# Side-chain changes in a minibinder against an HTH HARE-type domain protein

The target was an HTH HARE-type domain-containing protein from Hyphomicrobiales.

Target sequence: MSSLEERLRRIAEEKQRIADEEAAMRDEALAELEKVVEEIEALEKRKEQLEIFLGLEEGPQRAGHGQILQLCVRAITESGGGLTTGEVKEAIEKFMPGMKLSSVPASLSRAASMGRLRRDEFGRYFLS

Starting binder sequence: DRLREQIEAAFEALERLLREIMGDAPPEVAEEAFGELRELRRRFENQFNNGGSVRVLLRILKELIRLVRKWNRRAEERRRRERRRRRQ

Modelled complex:
């Protein structure tokens, strides 16, 4: 009985040691994955900026109103929070000068009513 | 888009990993982790199905990676705490 208890204790201790080693290896792998995802995100940001500059964002034009909504969503996304209608217009002007912005208020309101955005009591639009 | 599909696959793989990490956790602890997971999944699916950009999807994927790292660390701490308790 005492010898069996000692063997079982040793097995349990070895299982715990293996679990700790696996957790450490897992954390290292997850840290590397997080770093790779950050690098991919940075490259996507650069790619999007270049596509806007070069006019490559859309293929054959099917509908123009979708472009305004995409720009609004991008502006809100890059802000990391909520933007008012005016702040959205300013952001779009920065990365798409000369864009007709008269449809921005309607695009934001429509997106909020469809649940794609949400609007707070101060008139700021957030991603849902 | 191939990158969007890869992000979705990575998200699902990380969900499976979190379930594995929480496999021996007390139910109340596991439910906390799964509650956080459900919220991230809801946000991911909303963006994925409603035209969210690759960058937004990657940001949510990073949040999931951090969540899995947090619970992996807490599971290790729980095992260490249990070892100390048994020695007392």
């Amino acid at each position: 009985m005492s010898s069996l208890e000692e063997r079982l204790r040793r097995i349990a201790e070895e299982k715990q040691r293996i679990a700790d080693e696996e957790a450490a290896m897992r954390d290292e792998a997850l840290a590397e994955l997080e770093k790779v995802v950050e690098e991919i995100e940075a490259l996507e940001k650069r790619k999007e900026q270049l596509e806007i500059f070069l006019g490559l964002e859309e293929g054959p034009q099917r509908a123009g109103h979708g472009q305004i909504l995409q720009l609004c969503v991008r502006a809100i996304t890059e802000s990391g929070g909520g933007l008012t209608t005016g702040e959205v217009k300013e952001a779009i002007e920065k990365f798409m000068p000369g864009m007709k912005l008269s449809s921005v208020p309607a695009s934001l309101s429509r997106a909020a009513s469809m649940g794609r955005l949400r609007r707070d009591e101060f008139g700021r639009y957030f991603l849902s | 888009d191939r990158l969007r599909e890869q992000i979705e696959a990575a998200f699902e793989a990380l969900e499976r990993l979190l379930r594995e990490i929480m496999g021996d956790a007390p139910p109340e602890v596991a439910e906390e982790a799964f509650g956080e997971l459900r919220e991230l999944r809801r946000r991911f699916e909303n963006q994925f199905n409603n035209g969210g950009s690759v960058r937004v999807l990657l940001r949510i994927l990073k949040e999931l990676i951090r969540l899995v790292r947090k619970w992996n660390r807490r599971a290790e701490e729980r095992r260490r705490r249990e070892r100390r308790r048994r020695r007392q």

All structures here were modelled, and every effect on binding is a prediction drawn from them rather than a measurement.

## Leu17→Tyr

Predicted binding to the target was impaired by Leu17→Tyr. In the first helix of the starting design, which served as the template, Leu17 rested against the target's Arg26 and Leu30. Tyrosine only grazed them, and the binder shifted. Its Arg80 gained a salt bridge to the target's Asp20, but Ile21 left the target's Arg26, and Asn72 lost its packing and backbone hydrogen bond with the target's Ala23. The larger, rigid ring probably fitted poorly here and displaced its neighbours. The template was retained.

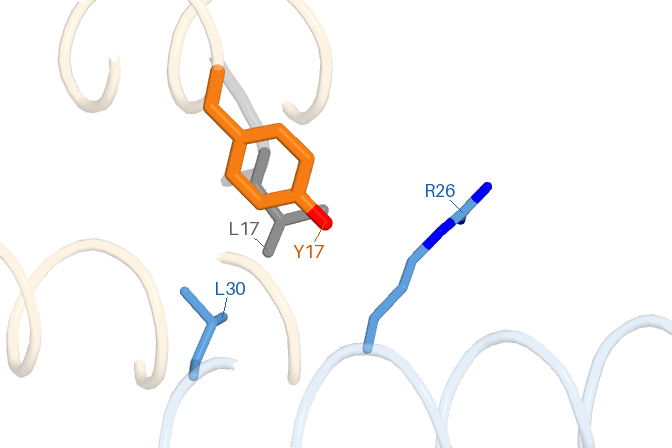
Leu17→Tyr beside the target's Arg26 and Leu30, with the old side chain in gray, the new one in orange and target residues in blue. Only one of the repeated predictions is pictured each time, with dashes for its possible hydrogen bonds; some don't hold up in repeat predictions, and the text doesn't count them.

## Ile65→His

Ile65→His was predicted to destabilize the complex. From the binder's third helix, Ile65 lay across the target's Leu30, Leu33, Glu34 and Val37. Histidine kept Leu33 and Glu34 and hydrogen-bonded to the backbone of Leu30, but no longer reached Val37. As the pose moved, the binder's first helix picked up the target's Ile40 and Leu43, while binder residues Arg55, Leu58 and Lys62 each gave up some packing. A polar ring seemed a poor substitute for a branched hydrocarbon on this largely nonpolar patch, and Ile65 stayed.

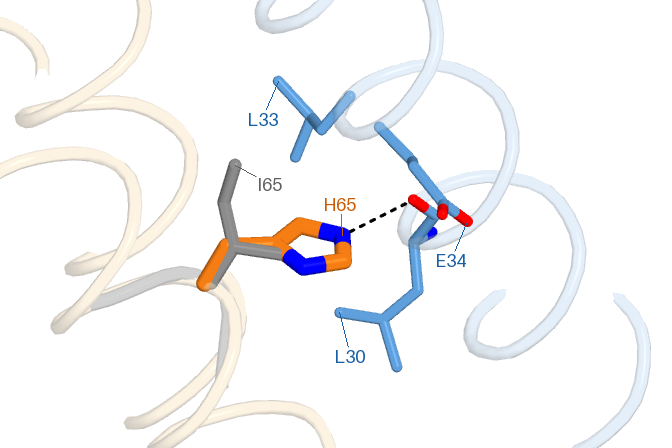
Ile65→His with the target's Leu30, Leu33 and Glu34, the old binder overlaid on the new pose.

## Gly52→Arg

The predictions placed Gly52→Arg about level with the template. This position lay in the loop before the binder's third helix, and neither residue made lasting contact with the target. The added positive charge found no steady partner, and the change was not carried forward.

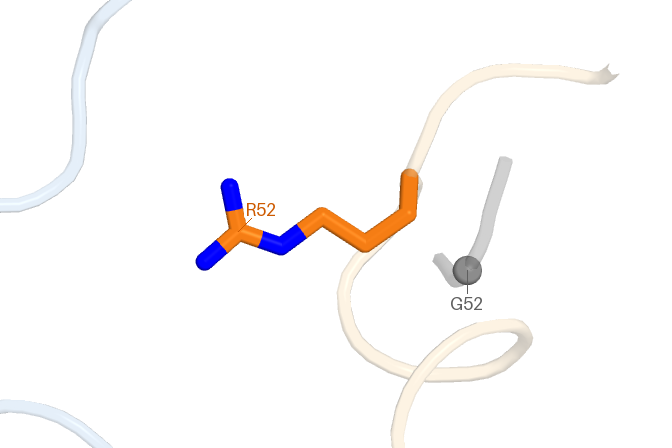
Gly52→Arg, with no target residue near enough to be shown.

## Arg83→Phe

In the models, the Arg83→Phe variant behaved as an improved binder. Near the end of the binder's third helix, Arg83 had leaned on the target's Gln16 and formed a salt bridge with Asp20. Phenylalanine kept Gln16 and extended the contact to Ala12 and Glu13. The pose shifted, and the binder's Arg79 also lost its salt bridge to Asp20.

Covering alanine and the hydrocarbon portions of polar side chains with a flat ring apparently outweighed the lost ion pairs, which often contribute little when exposed to water. This variant became the template.

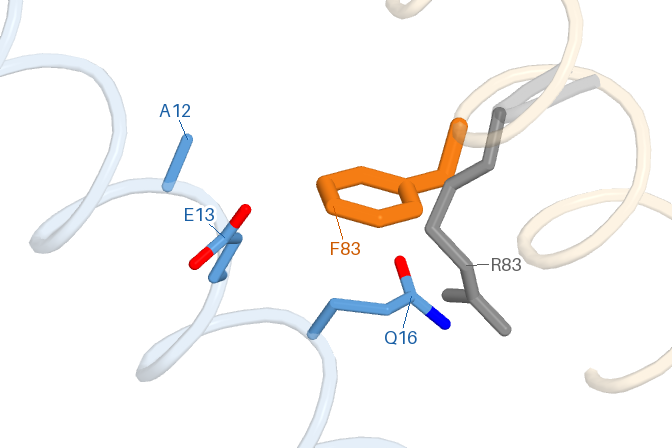
Arg83→Phe with the target's Ala12, Glu13 and Gln16, the old binder overlaid on the new pose.

## Asn72→Asp

Modelled binding suffered under Asn72→Asp. Asn72, in the binder's third helix, had touched the target's Ala23 and Arg26 and hydrogen-bonded to both, using the backbone of Ala23. Aspartate formed a salt bridge with Arg26 but lost Ala23, and the binder's Ile21 came away from Arg26. Asparagine's amide can donate a hydrogen bond to a backbone carbonyl, which a charged carboxylate cannot. That difference may explain why the new ion pair was not enough. Asn72 was kept.

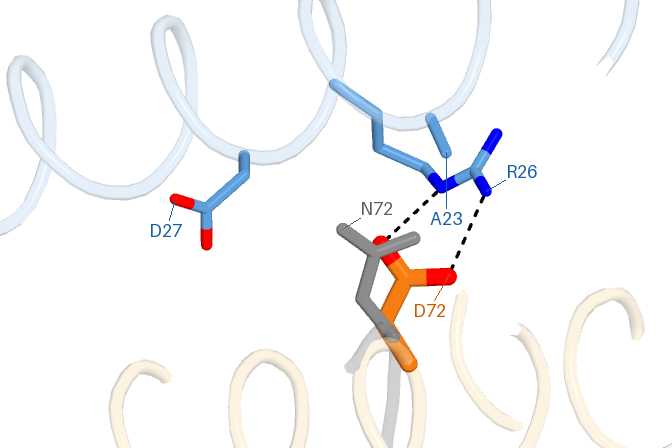
Asn72→Asp beside the target's Ala23, Arg26 and Asp27.

## Arg69→Val

The computed effect of Arg69→Val was a less stable complex. Arg69 reached from the binder's third helix to form salt bridges with the target's Asp27 and Glu34, while lying against Leu30 and Ala31. Valine retained only Leu30. The binder moved, its Leu17 losing the target's Arg26 and its Leu61 losing the target's Val37. This site appeared to need arginine's length and charge, which served acidic and nonpolar neighbours at once. The template was unchanged.

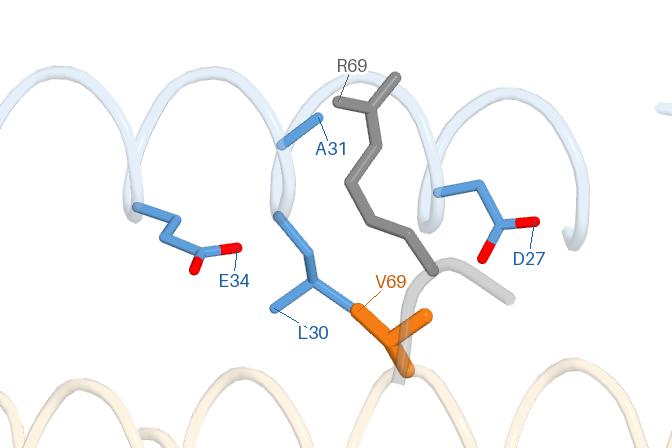
Arg69→Val with the target's Asp27, Leu30, Ala31 and Glu34.

## Asn50→His

Asn50→His came out roughly even with the template in predicted binding. Neither the amide nor the imidazole at this binder loop position engaged the target consistently, so the exchange had little to act on. It was not adopted.

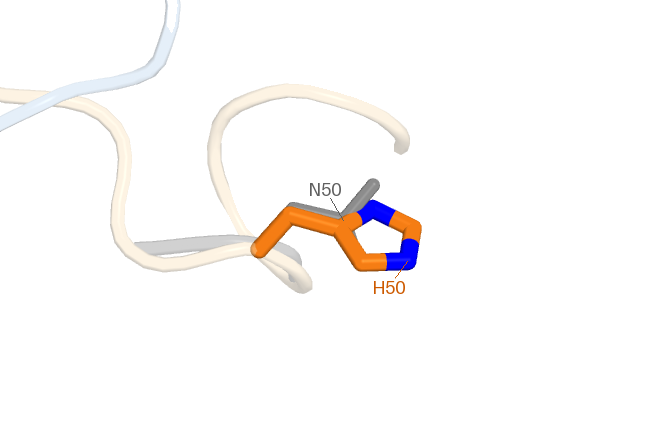
Asn50→His, the old binder overlaid on the new pose, with no target residue close enough to draw.

## Lys62→Leu and Arg87→Tyr

The variant combining Lys62→Leu and Arg87→Tyr was predicted to be a stronger binder. Both positions lay in the binder's third helix. Lys62 had rested on the target's Val37 and Glu38 and paired with Glu41. Leucine kept the packing and added Glu34, while the binder's Arg55 took up a salt bridge with Glu41. Near the binder's C-terminus, Arg87 had only brushed the target's Arg9, whereas tyrosine settled against Arg9 and Ala12.

Leucine plausibly enlarged the nonpolar cover around Val37, and tyrosine replaced a positive charge near Arg9 with a ring suited to lying along it. Neither change was tested alone, so the credit could not be divided. Both joined Phe83 in the new template.

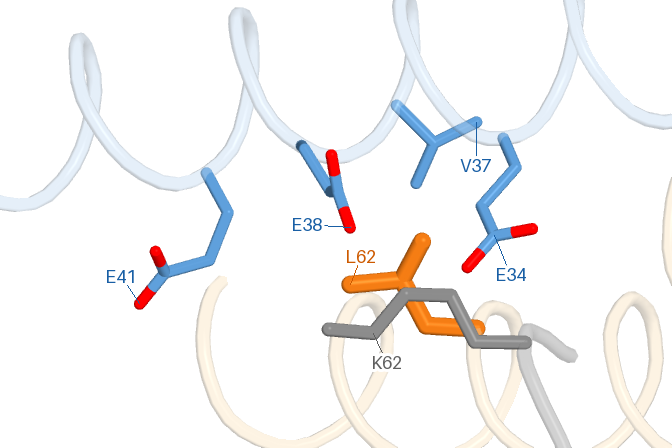
Lys62→Leu with the target's Glu34, Val37, Glu38 and Glu41.

## Asn49→Asp

Predicted binding was essentially preserved under Asn49→Asp. At the end of the binder's second helix, neither side chain held a contact with the target. The same exchange had been costly at position 72, but here there was no hydrogen bond to the target to lose. The template kept Asn49.

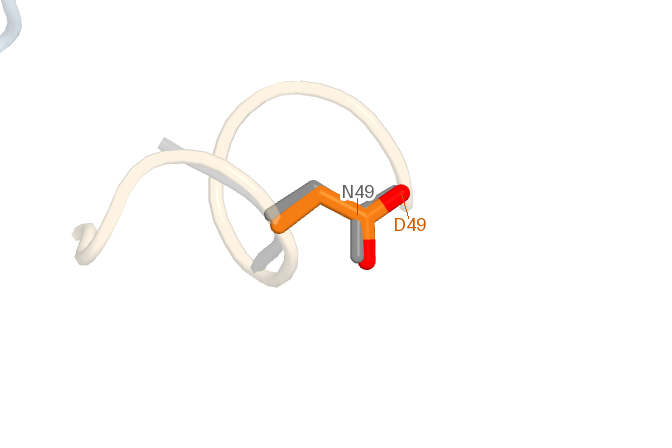
Asn49→Asp, the old binder overlaid on the new pose, with no target residue within drawing range.

## Phe34→Gln

Phe34→Gln left the modelled stability of the complex about the same. The binder's Phe34, in its second helix, had no persistent contact with the target, and glutamine made none. The result said little about whether the binder's own fold benefited from the ring. The change was set aside.

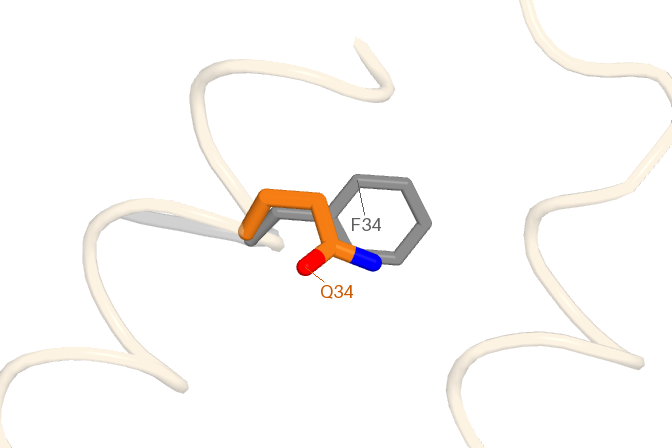
Phe34→Gln, the old binder overlaid on the new pose, with no target residue nearby to show.

## Leu62→Arg and Asn72→Phe

Together, Leu62→Arg and Asn72→Phe fell below the template in predicted binding. Arginine at binder position 62 kept the target's Glu34 and Glu38 and restored a salt bridge to Glu41, but lost Val37. Phenylalanine at 72 lay against the target's Ala23 and Arg26 without asparagine's hydrogen bonds. The binder's Arg79 gained polar contacts with the target's Gln16 and Asp20, while its Leu17 and Ile21 lost their hold on the target.

Either change could have been responsible. As with Asn72→Asp, however, the bond to the Ala23 backbone and the Ile21 contact disappeared together, suggesting that asparagine helped seat this region. Neither change was kept.

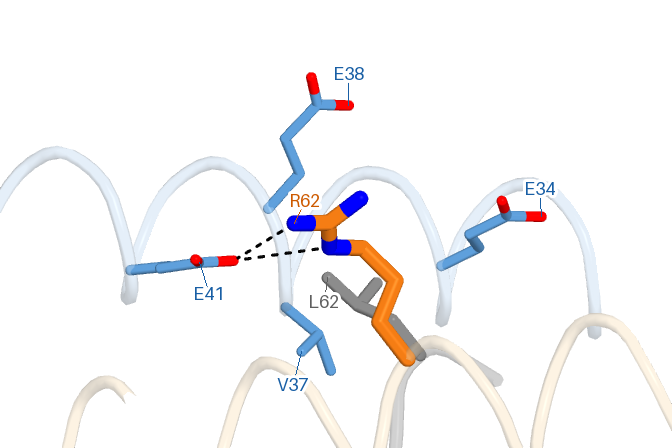
Leu62→Arg with the target's Glu34, Val37, Glu38 and Glu41.

## Glu8→Leu and Asn50→Gly

The variant carrying Glu8→Leu and Asn50→Gly behaved much like the template in the predictions. Position 8, in the binder's first helix, had no regular contact with the target as either residue. Glycine in the loop came faintly into contact with the target's Gln70 and Leu71, which asparagine had not engaged. So marginal a contact apparently added little, and the template stood.

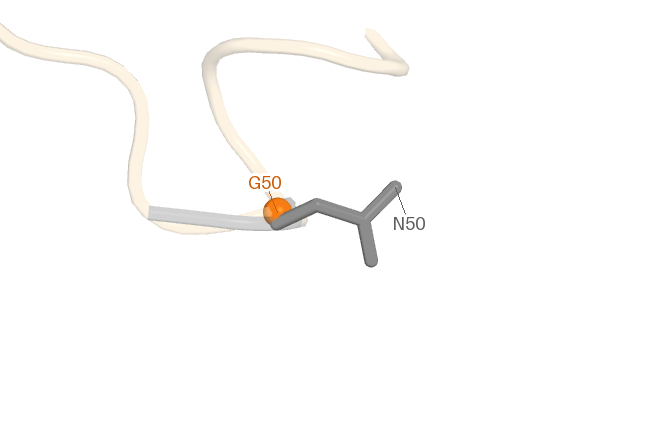
Asn50→Gly, the old binder overlaid on the new pose, with no target residue close enough to appear.

## Ala10→Thr and Trp71→Tyr

Computed binding held roughly steady under Ala10→Thr with Trp71→Tyr. In the binder's first helix, threonine just reached the target's Leu33, where alanine had made no lasting contact. Neither aromatic residue at position 71, in the third helix, engaged the target. The binder's Asn50 also came to rest against the target's Leu71. These peripheral additions brought no clear benefit, and the pair was dropped.

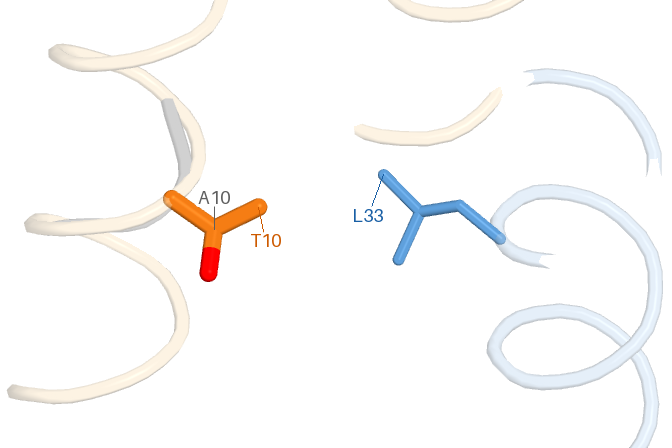
Ala10→Thr beside the target's Leu33, the old binder overlaid on the new pose.

## Asn49→Asp and Arg81→Glu

Asn49→Asp with Arg81→Glu was predicted to leave the complex about as stable as before. Neither binder position had a sustained contact with the target before or after. The variant made the binder more negative opposite an acidic target helix, but the charges probably lay too far from that surface to matter. It did not replace the template.

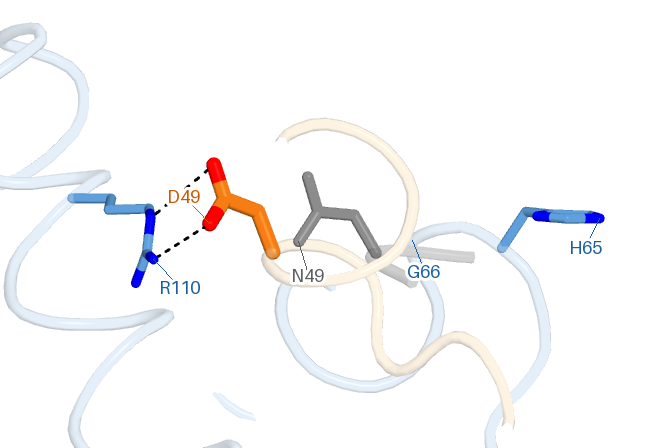
Asn49→Asp with the target's His65, Gly66 and Arg110.

## Arg79→Met

The predictions put Arg79→Met far below the template. Arg79, in the binder's third helix, had rested against the target's Ala19. With methionine, the binder could not be placed reliably on the target, so no new contacts could be read. The modest original contact did not explain so large a drop. A positive charge near the target's Asp20 may have mattered even without a steady salt bridge, but that remained conjecture. Arg79 was retained.

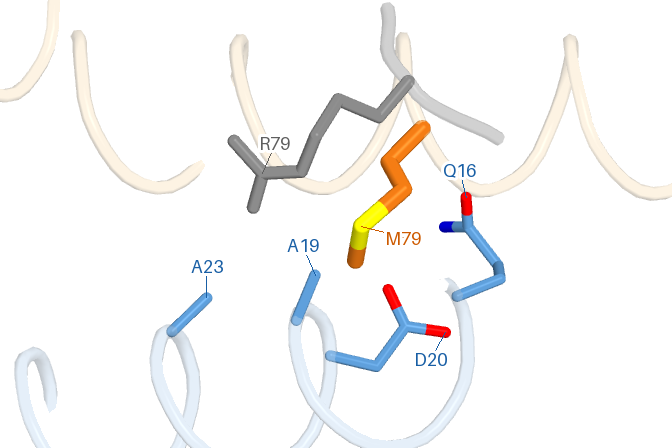
Arg79→Met, the variant overlaid on the earlier pose, with the target's Gln16, Ala19, Asp20 and Ala23.

## Leu17→Thr

The Leu17→Thr variant was modelled as roughly equivalent to the template. The binder's leucine had lain against the target's Arg26 and Leu30, while the shorter threonine only skimmed Arg26. Since this loss of packing was tolerated, the earlier penalty for tyrosine more likely came from its bulk and the accompanying shift, although the templates differed. Leucine stayed.

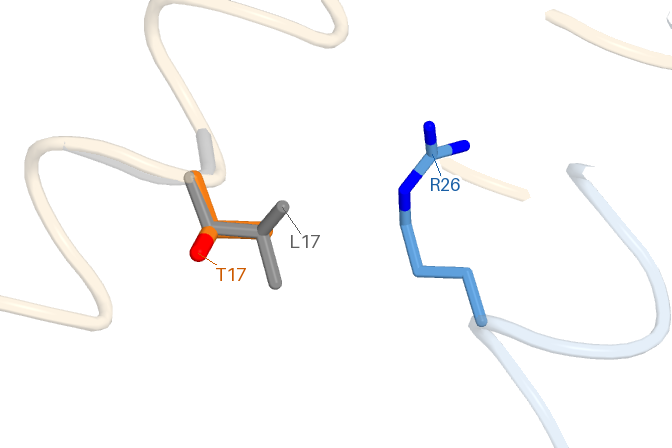
Leu17→Thr beside the target's Arg26, the old binder overlaid on the new pose.

## Glu76→Arg

Expected binding was largely preserved with Glu76→Arg. In the binder's third helix, Glu76 touched the target's Ala23 and sat near the like-charged Asp20. Arginine kept Ala23, lay against Asp20 and formed a salt bridge with it. The contacts looked more favourable and did not account for the flat result, though Arg83→Phe had already suggested that pairing with Asp20 could be worth little. The change was not taken forward.

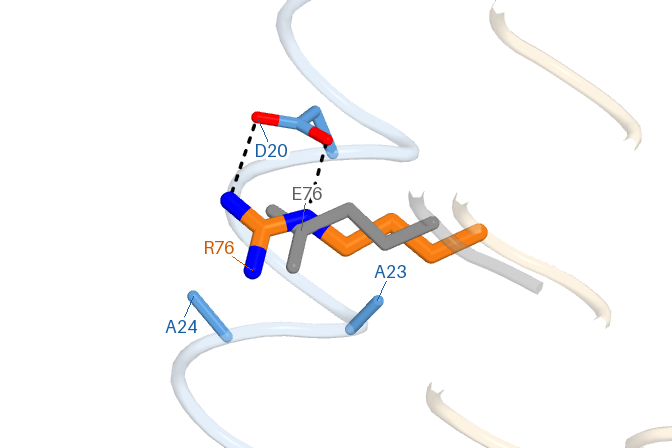
Glu76→Arg with the target's Asp20, Ala23 and Ala24.

## Val54→Ala

Val54→Ala made little difference to the predicted stability of the complex. At the start of the binder's third helix, valine had leaned on the target's Glu44, which alanine scarcely reached. The binder's Arg59 meanwhile gained packing against the target's Glu41. Either that compensated or the valine contact had contributed little at this edge of the interface. The template kept Val54.

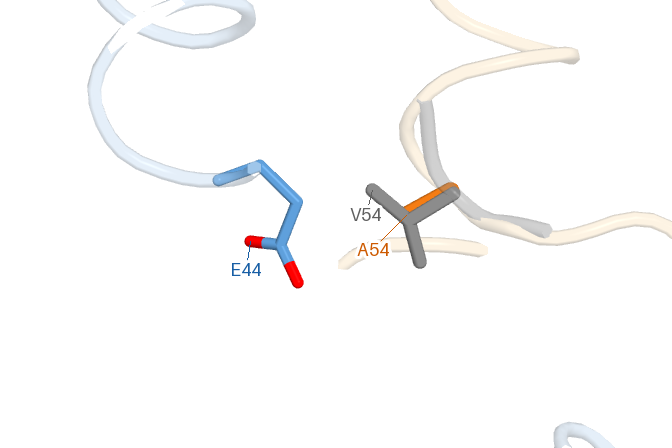
Val54→Ala beside the target's Glu44, the old binder overlaid on the new pose.

## The resulting design

The best design overall carried Lys62→Leu, Arg83→Phe and Arg87→Tyr. It was predicted to bind better than the starting design, and its interface was modelled with confidence.

Final binder sequence: DRLREQIEAAFEALERLLREIMGDAPPEVAEEAFGELRELRRRFENQFNNGGSVRVLLRILLELIRLVRKWNRRAEERRRREFRRRYQ

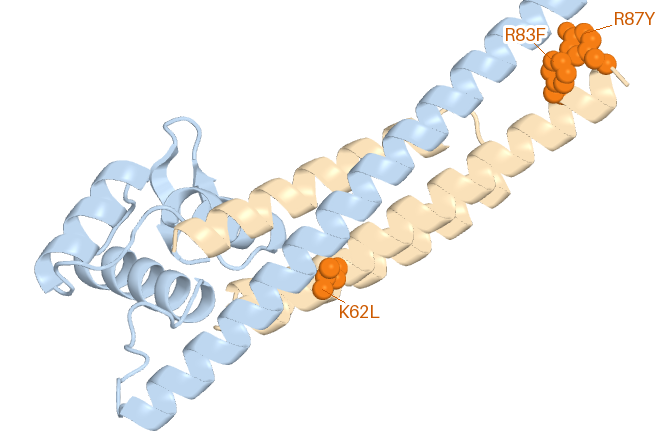
The whole final complex, with the target in pale blue, the binder in pale orange and the side chains that differ from the start as orange spheres.

## What the predictions favored

The predictions favored a long binder helix laid along the target from Arg9 to Glu48. At its centre, aliphatic side chains at binder positions 58, 61, 62, 65 and 68 covered the target's Leu30, Leu33, Val37 and Ile40. Ile65 had the most direct support, and Leu62 was favored as part of a pair. From the first helix, Leu14, Leu17 and Ile21 added contacts with the target's Leu33, Leu30 and Arg26, with position 17 tolerating a smaller residue.

Arginines flanked this strip. The binder's Arg69, paired with the target's Asp27 and Glu34, was worth preserving. Arg55, Arg59, Arg66 and Arg80 also met target acids, but were never replaced. Position 72 did best as a neutral amide bonding to the target's Ala23 backbone and Arg26, and position 79 strongly preferred arginine to methionine, for unclear reasons. Over the target's Arg9, Ala12, Glu13 and Gln16, the models favored aromatic rings: Phe83 on its own evidence, and Tyr87 together with Leu62.

The changes to avoid were a bulky ring at binder position 17, a polar ring at 65, a short nonpolar residue at 69, an acid at 72 and methionine at 79. Changes away from the interface brought no clear predicted gain, and a new salt bridge was not enough by itself to improve predicted binding.